Designing a minibinder against a bacterial Ig-like domain-containing protein

The target is an Ig-like domain-containing protein from bacteria.

Target sequence: MSPPVYTRRLSATEIKAGFIMILKGSLKLFPPPGEKFTLHVKRKEFQVRIHKVSCKCRGPDKPHFHWYLDASEFINLIPSKAKTEVTLFKVKEGVYQLEVLK

Starting binder sequence: GTEKELRKVLKVAKETYDEIESIDIDKYAVKLPGAGPGERYVIVEVKIRGRTFPIALLYEMPISVAAMFIDFEIEDAIAEVEEEEANQ

Folding the sequences together gives this model.
């Protein structure tokens, strides 16, 4: 069985604003939101965490949540082209790797 | 953000997400049920595979924040459509 990986085609907004969206169905691949972990990007490492943000975009009486990784410190190591494809995967407990696929 | 800035964000979203059939502003600066005093919304409507998804954005929301939430809601809509198709 192949190791679980998170794959994402980055939007123009993600690249410009410096974040990586984590889809709800993929949260189980990562430490709980708020918990810090190490992320390797190329030959550098960063301390990161998944941020949880509340949203009322379905109306003020229908709150829900979104999750993202703050990428402001390492987004410049990733190609600035929209639809750049990245994978994130666990190397060991508390340590993850980001790879650029294309 | 201004309506002009928002339309630019929607144009970029349309170019970014192949799943989007259409995306445009449906209602501008409207009051919604359950909204706090003085709160007004811009309703963006996105169509994906024949389904229409409204996105309610606070009128005074900075455009950079609105762009993030538009991305979030588009991805939720895509996931919902994909889940429905997987259950056919």
């Amino acid at each position: 069985m192949s190791p679980p990986v998170y794959t994402r085609r980055l939007s123009a907004t993600e690249i410009k604003a410096g974040f990586i969206m984590i889809l709800k169905g993929s949260l189980k691949l990562f430490p709980p939101p708020g918990e810090k972990f190490t992320l390797h990007v190329k030959r550098k490492e960063f301390q990161v965490r998944i941020h949880k943000v509340s949203c009322k975009c379905r109306g003020p009486d229908k709150p829900h949540f979104h999750w993202y990784l703050d990428a402001s410190e390492f987004i410049n190591l990733i190609p600035s082209k929209a639809k750049t494809e990245v994978t994130l995967f666990k190397v060991k407990e508390g340590v993850y790797q980001l790879e650029v696929l294309k | 953000g201004t309506e002009k800035e928002l339309r630019k964000v929607l144009k970029v979203a349309k170019e970014t997400y192949d799943e989007i059939e259409s995306i445009d502003i449906d209602k501008y600066a409207v009051k919604l049920p359950g909204a706090g005093p003085g709160e007004r919304y811009v309703i963006v409507e996105v169509k994906i595979r024949g389904r229409t998804f409204p996105i309610a954005l606070l009128y005074e929301m900075p455009i950079s924040v609105a762009a993030m939430f538009i991305d979030f809601e588009i991805e939720d809509a895509i996931a919902e459509v994909e889940e429905e198709e997987a259950n056919q």

All structures and changes in binding described here were predicted by computation, and none was measured.

Step 1. D71T replaced an aspartate in the binder's second helix that hydrogen-bonded to the target's Ser11 and sat near its similarly charged Glu14. Carrying D71T, the binder formed a weaker predicted interaction than the starting design, which remained the running best. Thr71 only grazed the target's Ser11, Thr13 and Met21. Despite new contacts from the binder's Phe72 and Asp76, losing the hydrogen bond probably cost more than easing the repulsion saved.

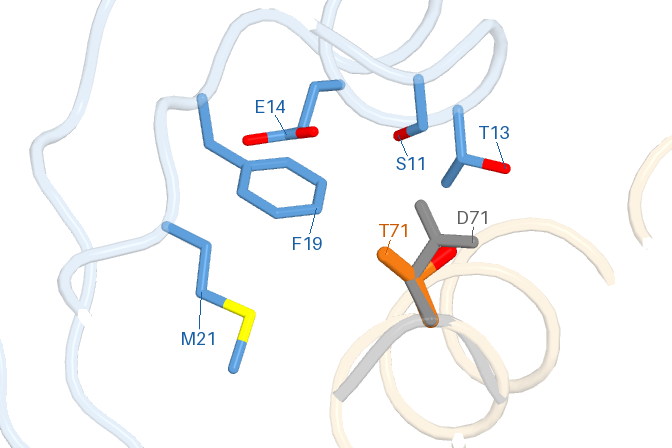
D71T with the target's Ser11, Thr13, Glu14, Phe19 and Met21, with the old side chain in gray, the new in orange and target residues in blue. In every panel, a dashed line is a polar contact in that particular model; only those that persist from model to model count as bonds in the text.

Step 2. E75D+D76Q also changed the second helix. Glu75 lay against the target's Arg8, Met21 and Leu23 and formed a salt bridge with Arg8, while Asp76 brushed its Arg58, His64 and His66. The predicted effect on binding was unfavorable. Asp75 kept the salt bridge and the Met21 contact but no longer reached Leu23, and Gln76 stayed peripheral. The shorter side chain may explain the loss, though the replacements were not separated.

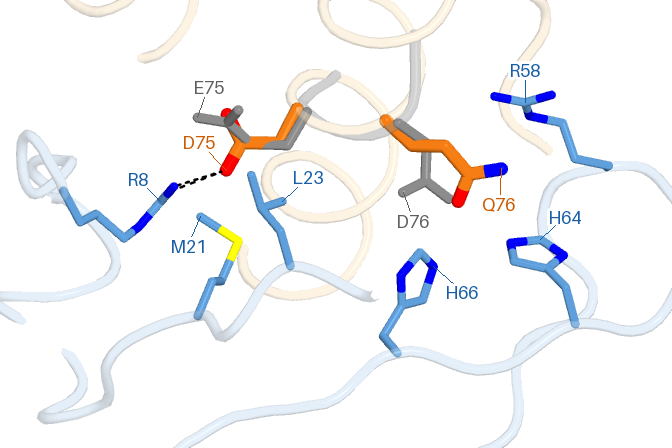
E75D+D76Q with the target's Arg8, Met21, Leu23, Arg58, His64 and His66.

Step 3. P54V+F72Y altered a third-strand proline that skimmed the target's Cys57 and a second-helix phenylalanine nestled against its Phe19, Met21, His66 and Tyr68. The sequence containing both was predicted to bind far more loosely, and no reliable complex emerged. An added hydroxyl may fit poorly in that largely nonpolar patch, but removing the proline could also have disturbed the strand.

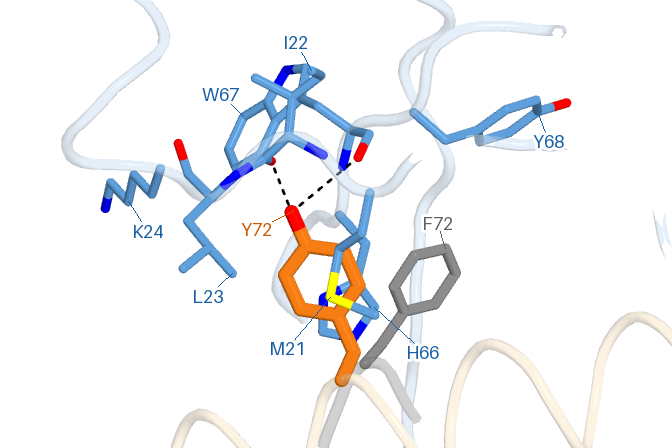
F72Y with the target's Met21, Ile22, Leu23, Lys24, His66, Trp67 and Tyr68.

Step 4. E73H replaced a second-helix glutamate that touched the target's Cys57, formed a salt bridge with its Arg58 and hydrogen-bonded to its His64 and His66. With E73H, the modelled interaction was weaker than that of the running best. His73 retained only the Cys57 contact. A mostly neutral ring apparently could not stand in for a carboxylate among these arginine and histidine side chains.

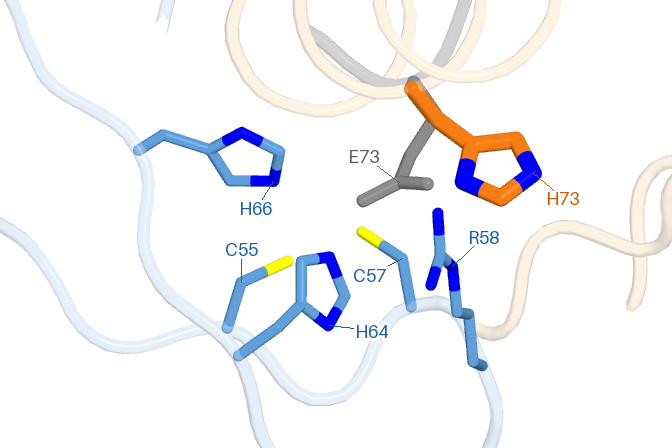
E73H with the target's Cys55, Cys57, Arg58, His64 and His66.

Step 5. L57F enlarged a third-strand leucine that lightly touched the target's Cys57. The computed effect on binding was unfavorable. Phe57 found no lasting contact, and the neighboring Ala56 of the binder stopped nestling against Cys57. The bulkier ring may have nudged the strand out of place.

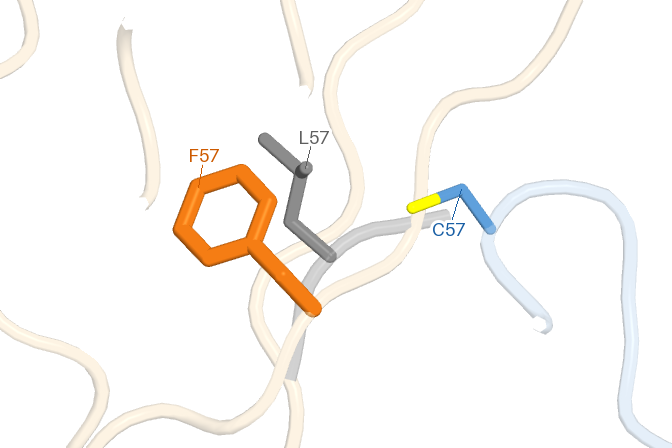
L57F with the target's Cys57.

Step 6. A35T+M68N changed a loop alanine at the fringe of the target's Pro60 and a second-helix methionine resting on its Phe19. This sequence was predicted to bind much more loosely, and could not be placed on the target with confidence. A short, polar asparagine would cover an aromatic ring poorly, although the loop replacement may share responsibility.

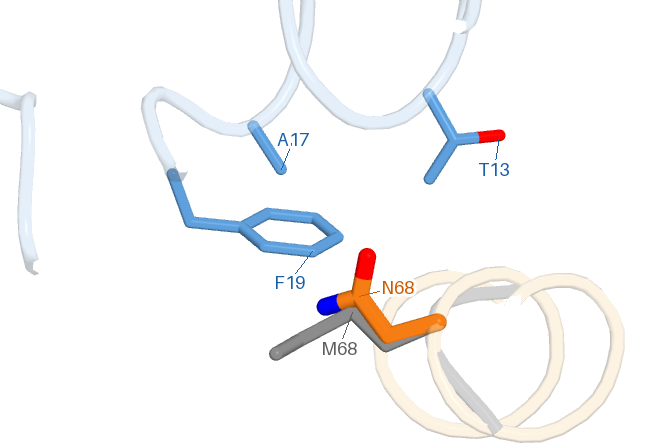
M68N laid onto the earlier design's pose, with the target's Thr13, Ala17 and Phe19.

Step 7. E73I returned to the helix glutamate that linked the target's Arg58, His64 and His66. Carrying isoleucine there, the binder had a weaker predicted interaction than the running best. Like histidine, Ile73 kept only the contact with the target's Cys57. Such different side chains losing the same bonds suggested that the carboxylate was what mattered.

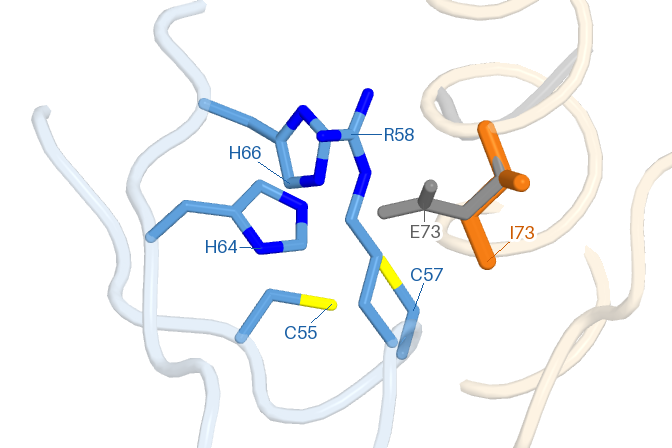
E73I with the target's Cys55, Cys57, Arg58, His64 and His66.

Step 8. P33N replaced a loop proline that just reached the target's Pro60. The predicted effect was roughly neutral, and the replacement was not kept. Asn33 brushed the target's Pro60 and Asp61, probably too lightly to matter.

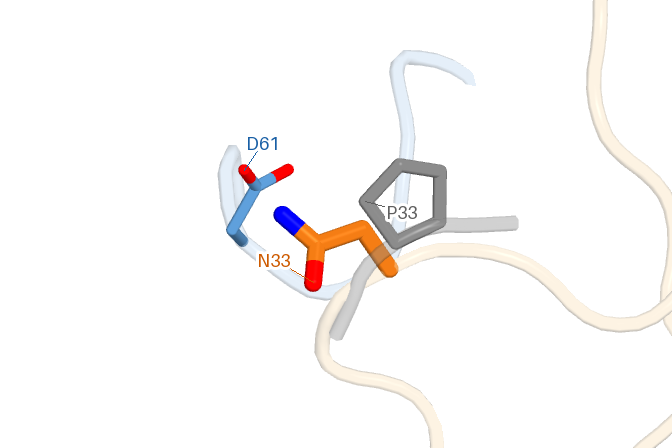
P33N with the target's Asp61.

Step 9. F69I+F72L exchanged two aromatic rings on the second helix for aliphatic side chains. Phe69 lay against the target's Val53, Cys55, Cys57 and His66, and Phe72 against its Phe19, Met21, His66 and Tyr68. The resulting sequence was predicted to bind far more loosely, with no dependable bound arrangement. Hydrophobicity alone seemed insufficient: the size and flatness of one or both rings probably mattered.

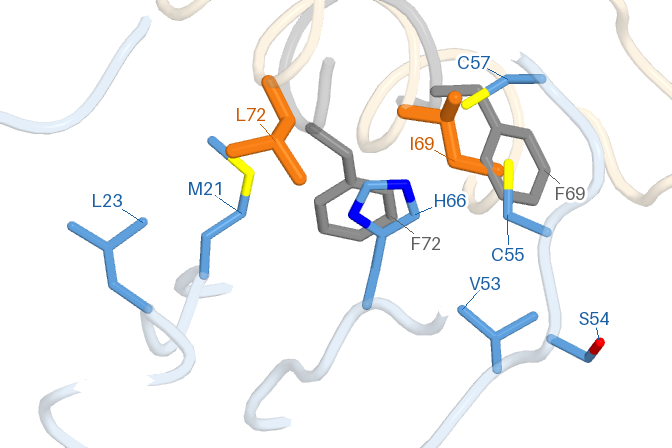
F69I+F72L with the target's Met21, Leu23, Val53, Ser54, Cys55, Cys57 and His66.

Step 10. Y59E replaced a loop tyrosine that had no consistent contact with the target. Carrying Y59E, the binder formed a stronger predicted interaction, and this design became the running best. Glu59 made no lasting contact either, so the contacts did not explain the gain. An indirect effect on the binder's fold or overall charge was possible.

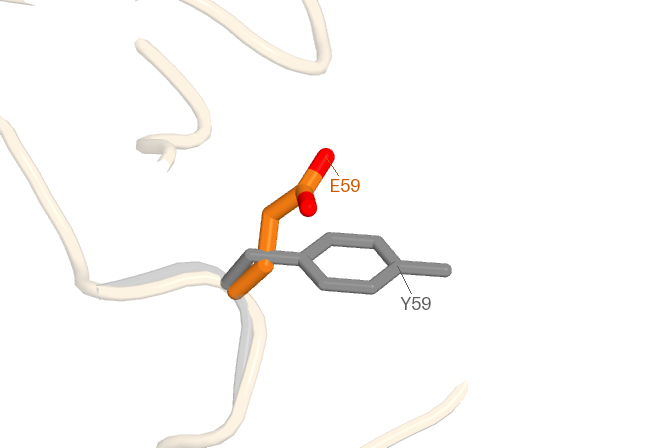
Y59E, with no target residue close enough to be drawn.

Step 11. E75M, made on the design containing Y59E, removed the charge from the helix residue that paired with the target's Arg8 and touched its Met21 and Leu23. The modelled effect on binding was unfavorable. Met75 still lay against the same residues but could not form the salt bridge. Another bridge, present in the running best between the binder's Glu80 and the target's Arg58, also disappeared. Together with step 2, this suggested that position 75 benefits from both charge and reach.

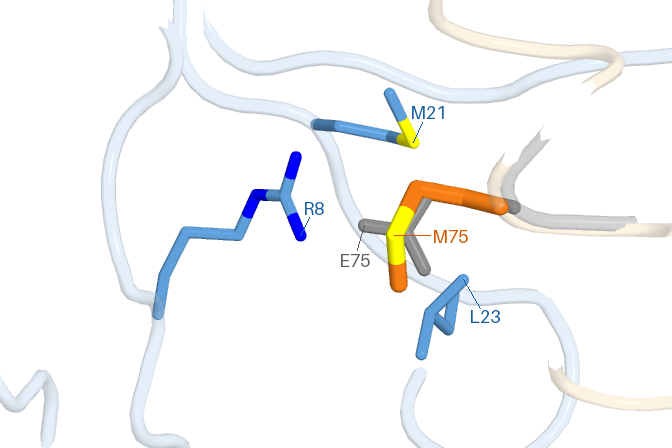
E75M with the target's Arg8, Met21 and Leu23.

Step 12. P33R put a positive charge in place of the loop proline bordering the target's Pro60 and Asp61. The sequence containing P33R was predicted to bind about as tightly as the running best, which stayed in place. Arg33 merely skimmed the same residues without forming a salt bridge to Asp61, consistent with a tolerant edge position.

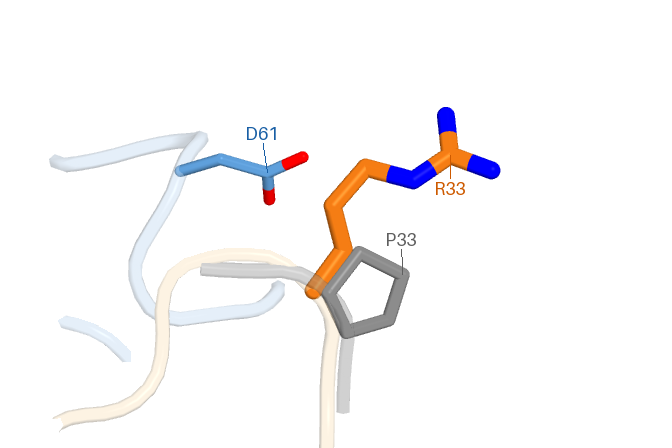
P33R with the target's Asp61.

Step 13. P33A+M68K changed that same proline and the helix methionine on the target's Phe19. With this pair, the computed interaction was weaker than that of the running best. Ala33 remained marginal, while Lys68 lay against the target's Phe19 and Tyr68. Since position 33 had tolerated other replacements, a charge beside these aromatic rings was the likelier cause, though it was not tested alone.

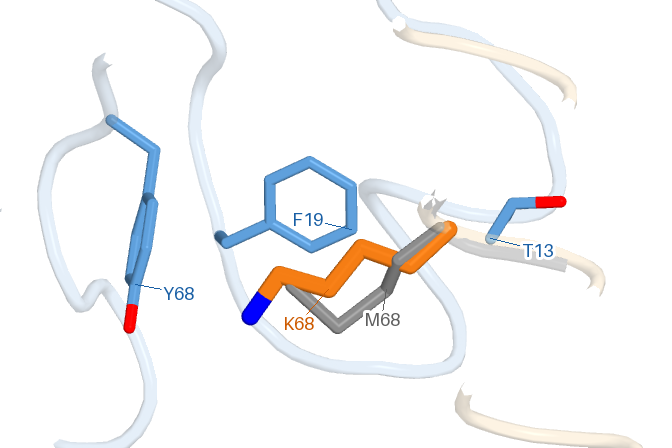
M68K with the target's Thr13, Phe19 and Tyr68.

Step 14. G34E added a side chain to a loop glycine that grazed the target's Pro60. The predicted effect was unfavorable for binding. Glu34 pressed against the target's Asp61, bringing like charges together, and the binder's Tyr41 lost contact with Pro60. Repulsion, reduced loop flexibility or both could account for this.

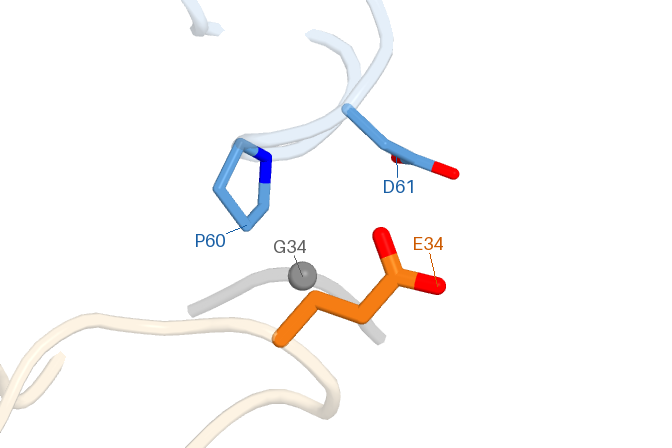
G34E with the target's Pro60 and Asp61.

Step 15. A35F+E80D enlarged the loop alanine near the target's Pro60 and shortened the second-helix glutamate paired with its Arg58. This sequence was predicted to bind more loosely. Asp80 preserved the salt bridge, and Phe35 reached the target's Lys56, Gly59 and Pro60, but the binder's Leu32 and Tyr41 both lost their hold on Pro60. The new ring may have displaced better contacts than it supplied, although E80D could have contributed.

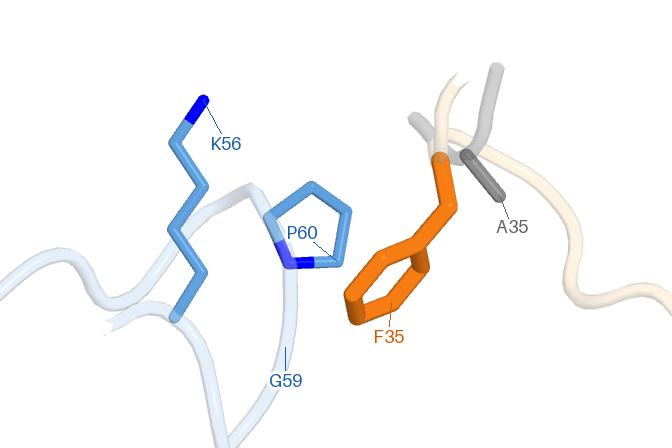
A35F with the target's Lys56, Gly59 and Pro60.

Step 16. T16D+I43V changed a first-helix threonine touching the target's Ser11 and a second-strand isoleucine with no regular target contact. Carrying both, the binder formed a stronger predicted interaction, and they joined Y59E in the running best. Asp16 touched the target's Ser11 and Ala12 and hydrogen-bonded to the Ala12 backbone, while Val43 still made no lasting contact. Elsewhere, the binder's Asp71 and Glu73 settled against the target's Met21 and His64, respectively, and its Ile55 left Cys57. A carboxylate suits an exposed backbone amide at the start of a helix, making the new bond a plausible cause, but neither replacement was tested alone.

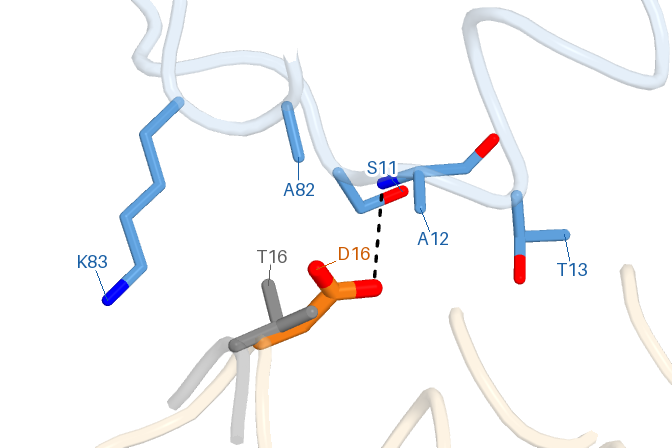
T16D with the target's Ser11, Ala12, Thr13, Ala82 and Lys83.

Step 17. Y28F+D71T changed a first-strand tyrosine without steady contacts and the helix aspartate that bonded to the target's Ser11 and now also touched its Met21. The expected effect on binding was unfavorable. Phe28 stayed out of the interface, Thr71 lost the hydrogen bond, and the salt bridge from the binder's Asp18 to the target's Lys83 vanished. Step 1 suggested that D71T could explain the decline by itself.

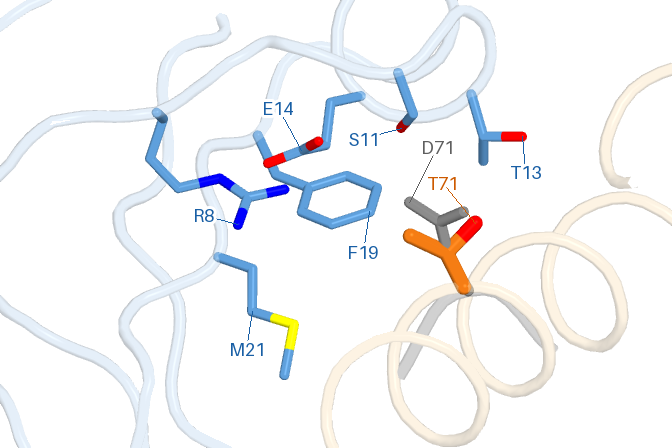
D71T with the target's Arg8, Ser11, Thr13, Glu14, Phe19 and Met21.

Step 18. A56I+D71M replaced the same aspartate and a third-strand alanine that touched the target's Cys57 and shared a backbone hydrogen bond with it. The sequence containing both was predicted to bind far more loosely. Ile56 kept the Cys57 contacts, and Met71 spread across the target's Thr13, Glu14, Phe19 and Met21 without bonding to Ser11. The binder's Asp18 lost the target's Lys83, and its Leu32 and Tyr41 lost Pro60. Extra bulk at either position may have shifted the fit.

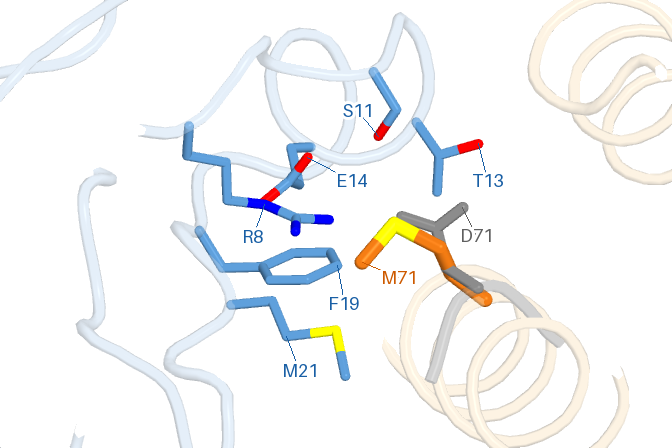
D71M with the target's Arg8, Ser11, Thr13, Glu14, Phe19 and Met21.

Step 19. K8R+D71T paired a change at a first-helix lysine that had no stable target contact with another replacement of the aspartate bonded to the target's Ser11. The modelled interaction was weaker than that of the running best. The binder's new Arg8 made no lasting contact, and Thr71 only brushed the target's Ser11 and Thr13. As with every D71T variant, the hydrogen bond was lost, along with the contact between the binder's Glu75 and the target's Leu23, making D71T the likely cause.

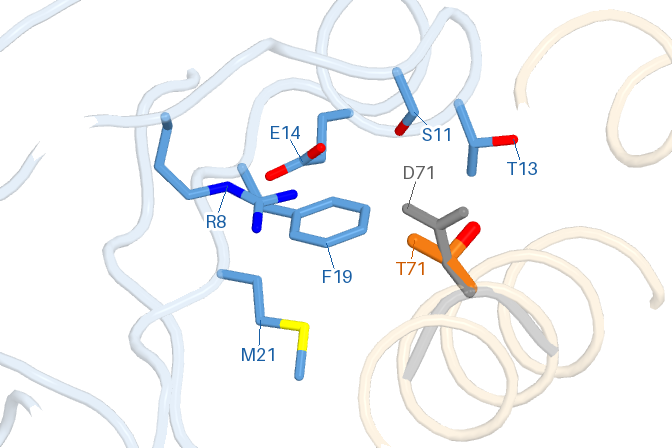
D71T with the target's Arg8, Ser11, Thr13, Glu14, Phe19 and Met21.

The best design overall came from step 16 and carried T16D+I43V+Y59E. It was predicted to bind far better than the starting design, with a confidently modelled interface.

Final binder sequence: GTEKELRKVLKVAKEDYDEIESIDIDKYAVKLPGAGPGERYVVVEVKIRGRTFPIALLEEMPISVAAMFIDFEIEDAIAEVEEEEANQ

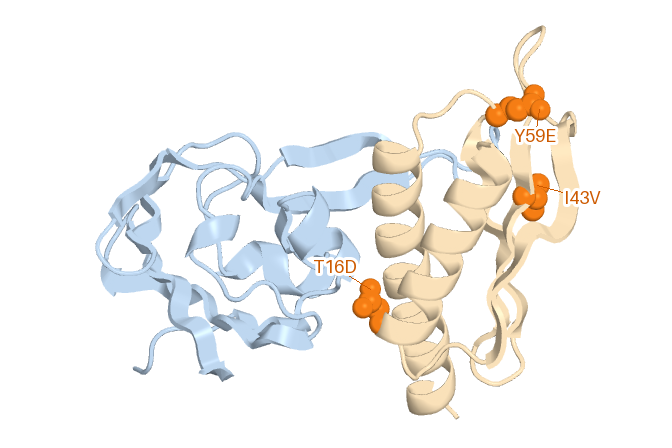
The final complex, with the target in pale blue, the binder in pale orange and side chains that differ from the start as orange spheres.

The predictions favor a binder whose second helix carries the interface. Phe69 and Phe72 cover the target's surface around Val53, Cys55, His66, Phe19 and Met21, and a nonpolar Met68 sits beside its Phe19 and Tyr68. These positions were changed only within paired replacements, so their individual importance remains an inference.

Around this core, the models prefer acidic side chains on the binder: Asp71 for the target's Ser11, Glu73 for its Arg58, His64 and His66, and Glu75 for its Arg8, with enough length to reach Leu23. The binder's Asp18 and Glu80 add salt bridges to the target's Lys83 and Arg58, and its Ala56 bonds to the Cys57 backbone. Asp16, which bonds to the target's Ala12 backbone, is favored together with Val43, and Glu59 is favored for reasons the contacts do not reveal.

Binder position 33 appears tolerant. The predictions argue against trading the carboxylates at 71, 73 or 75 for neutral side chains, placing an acid beside the target's Asp61, or adding bulk that disturbs the binder's third strand or draws its Leu32 and Tyr41 away from the target's Pro60.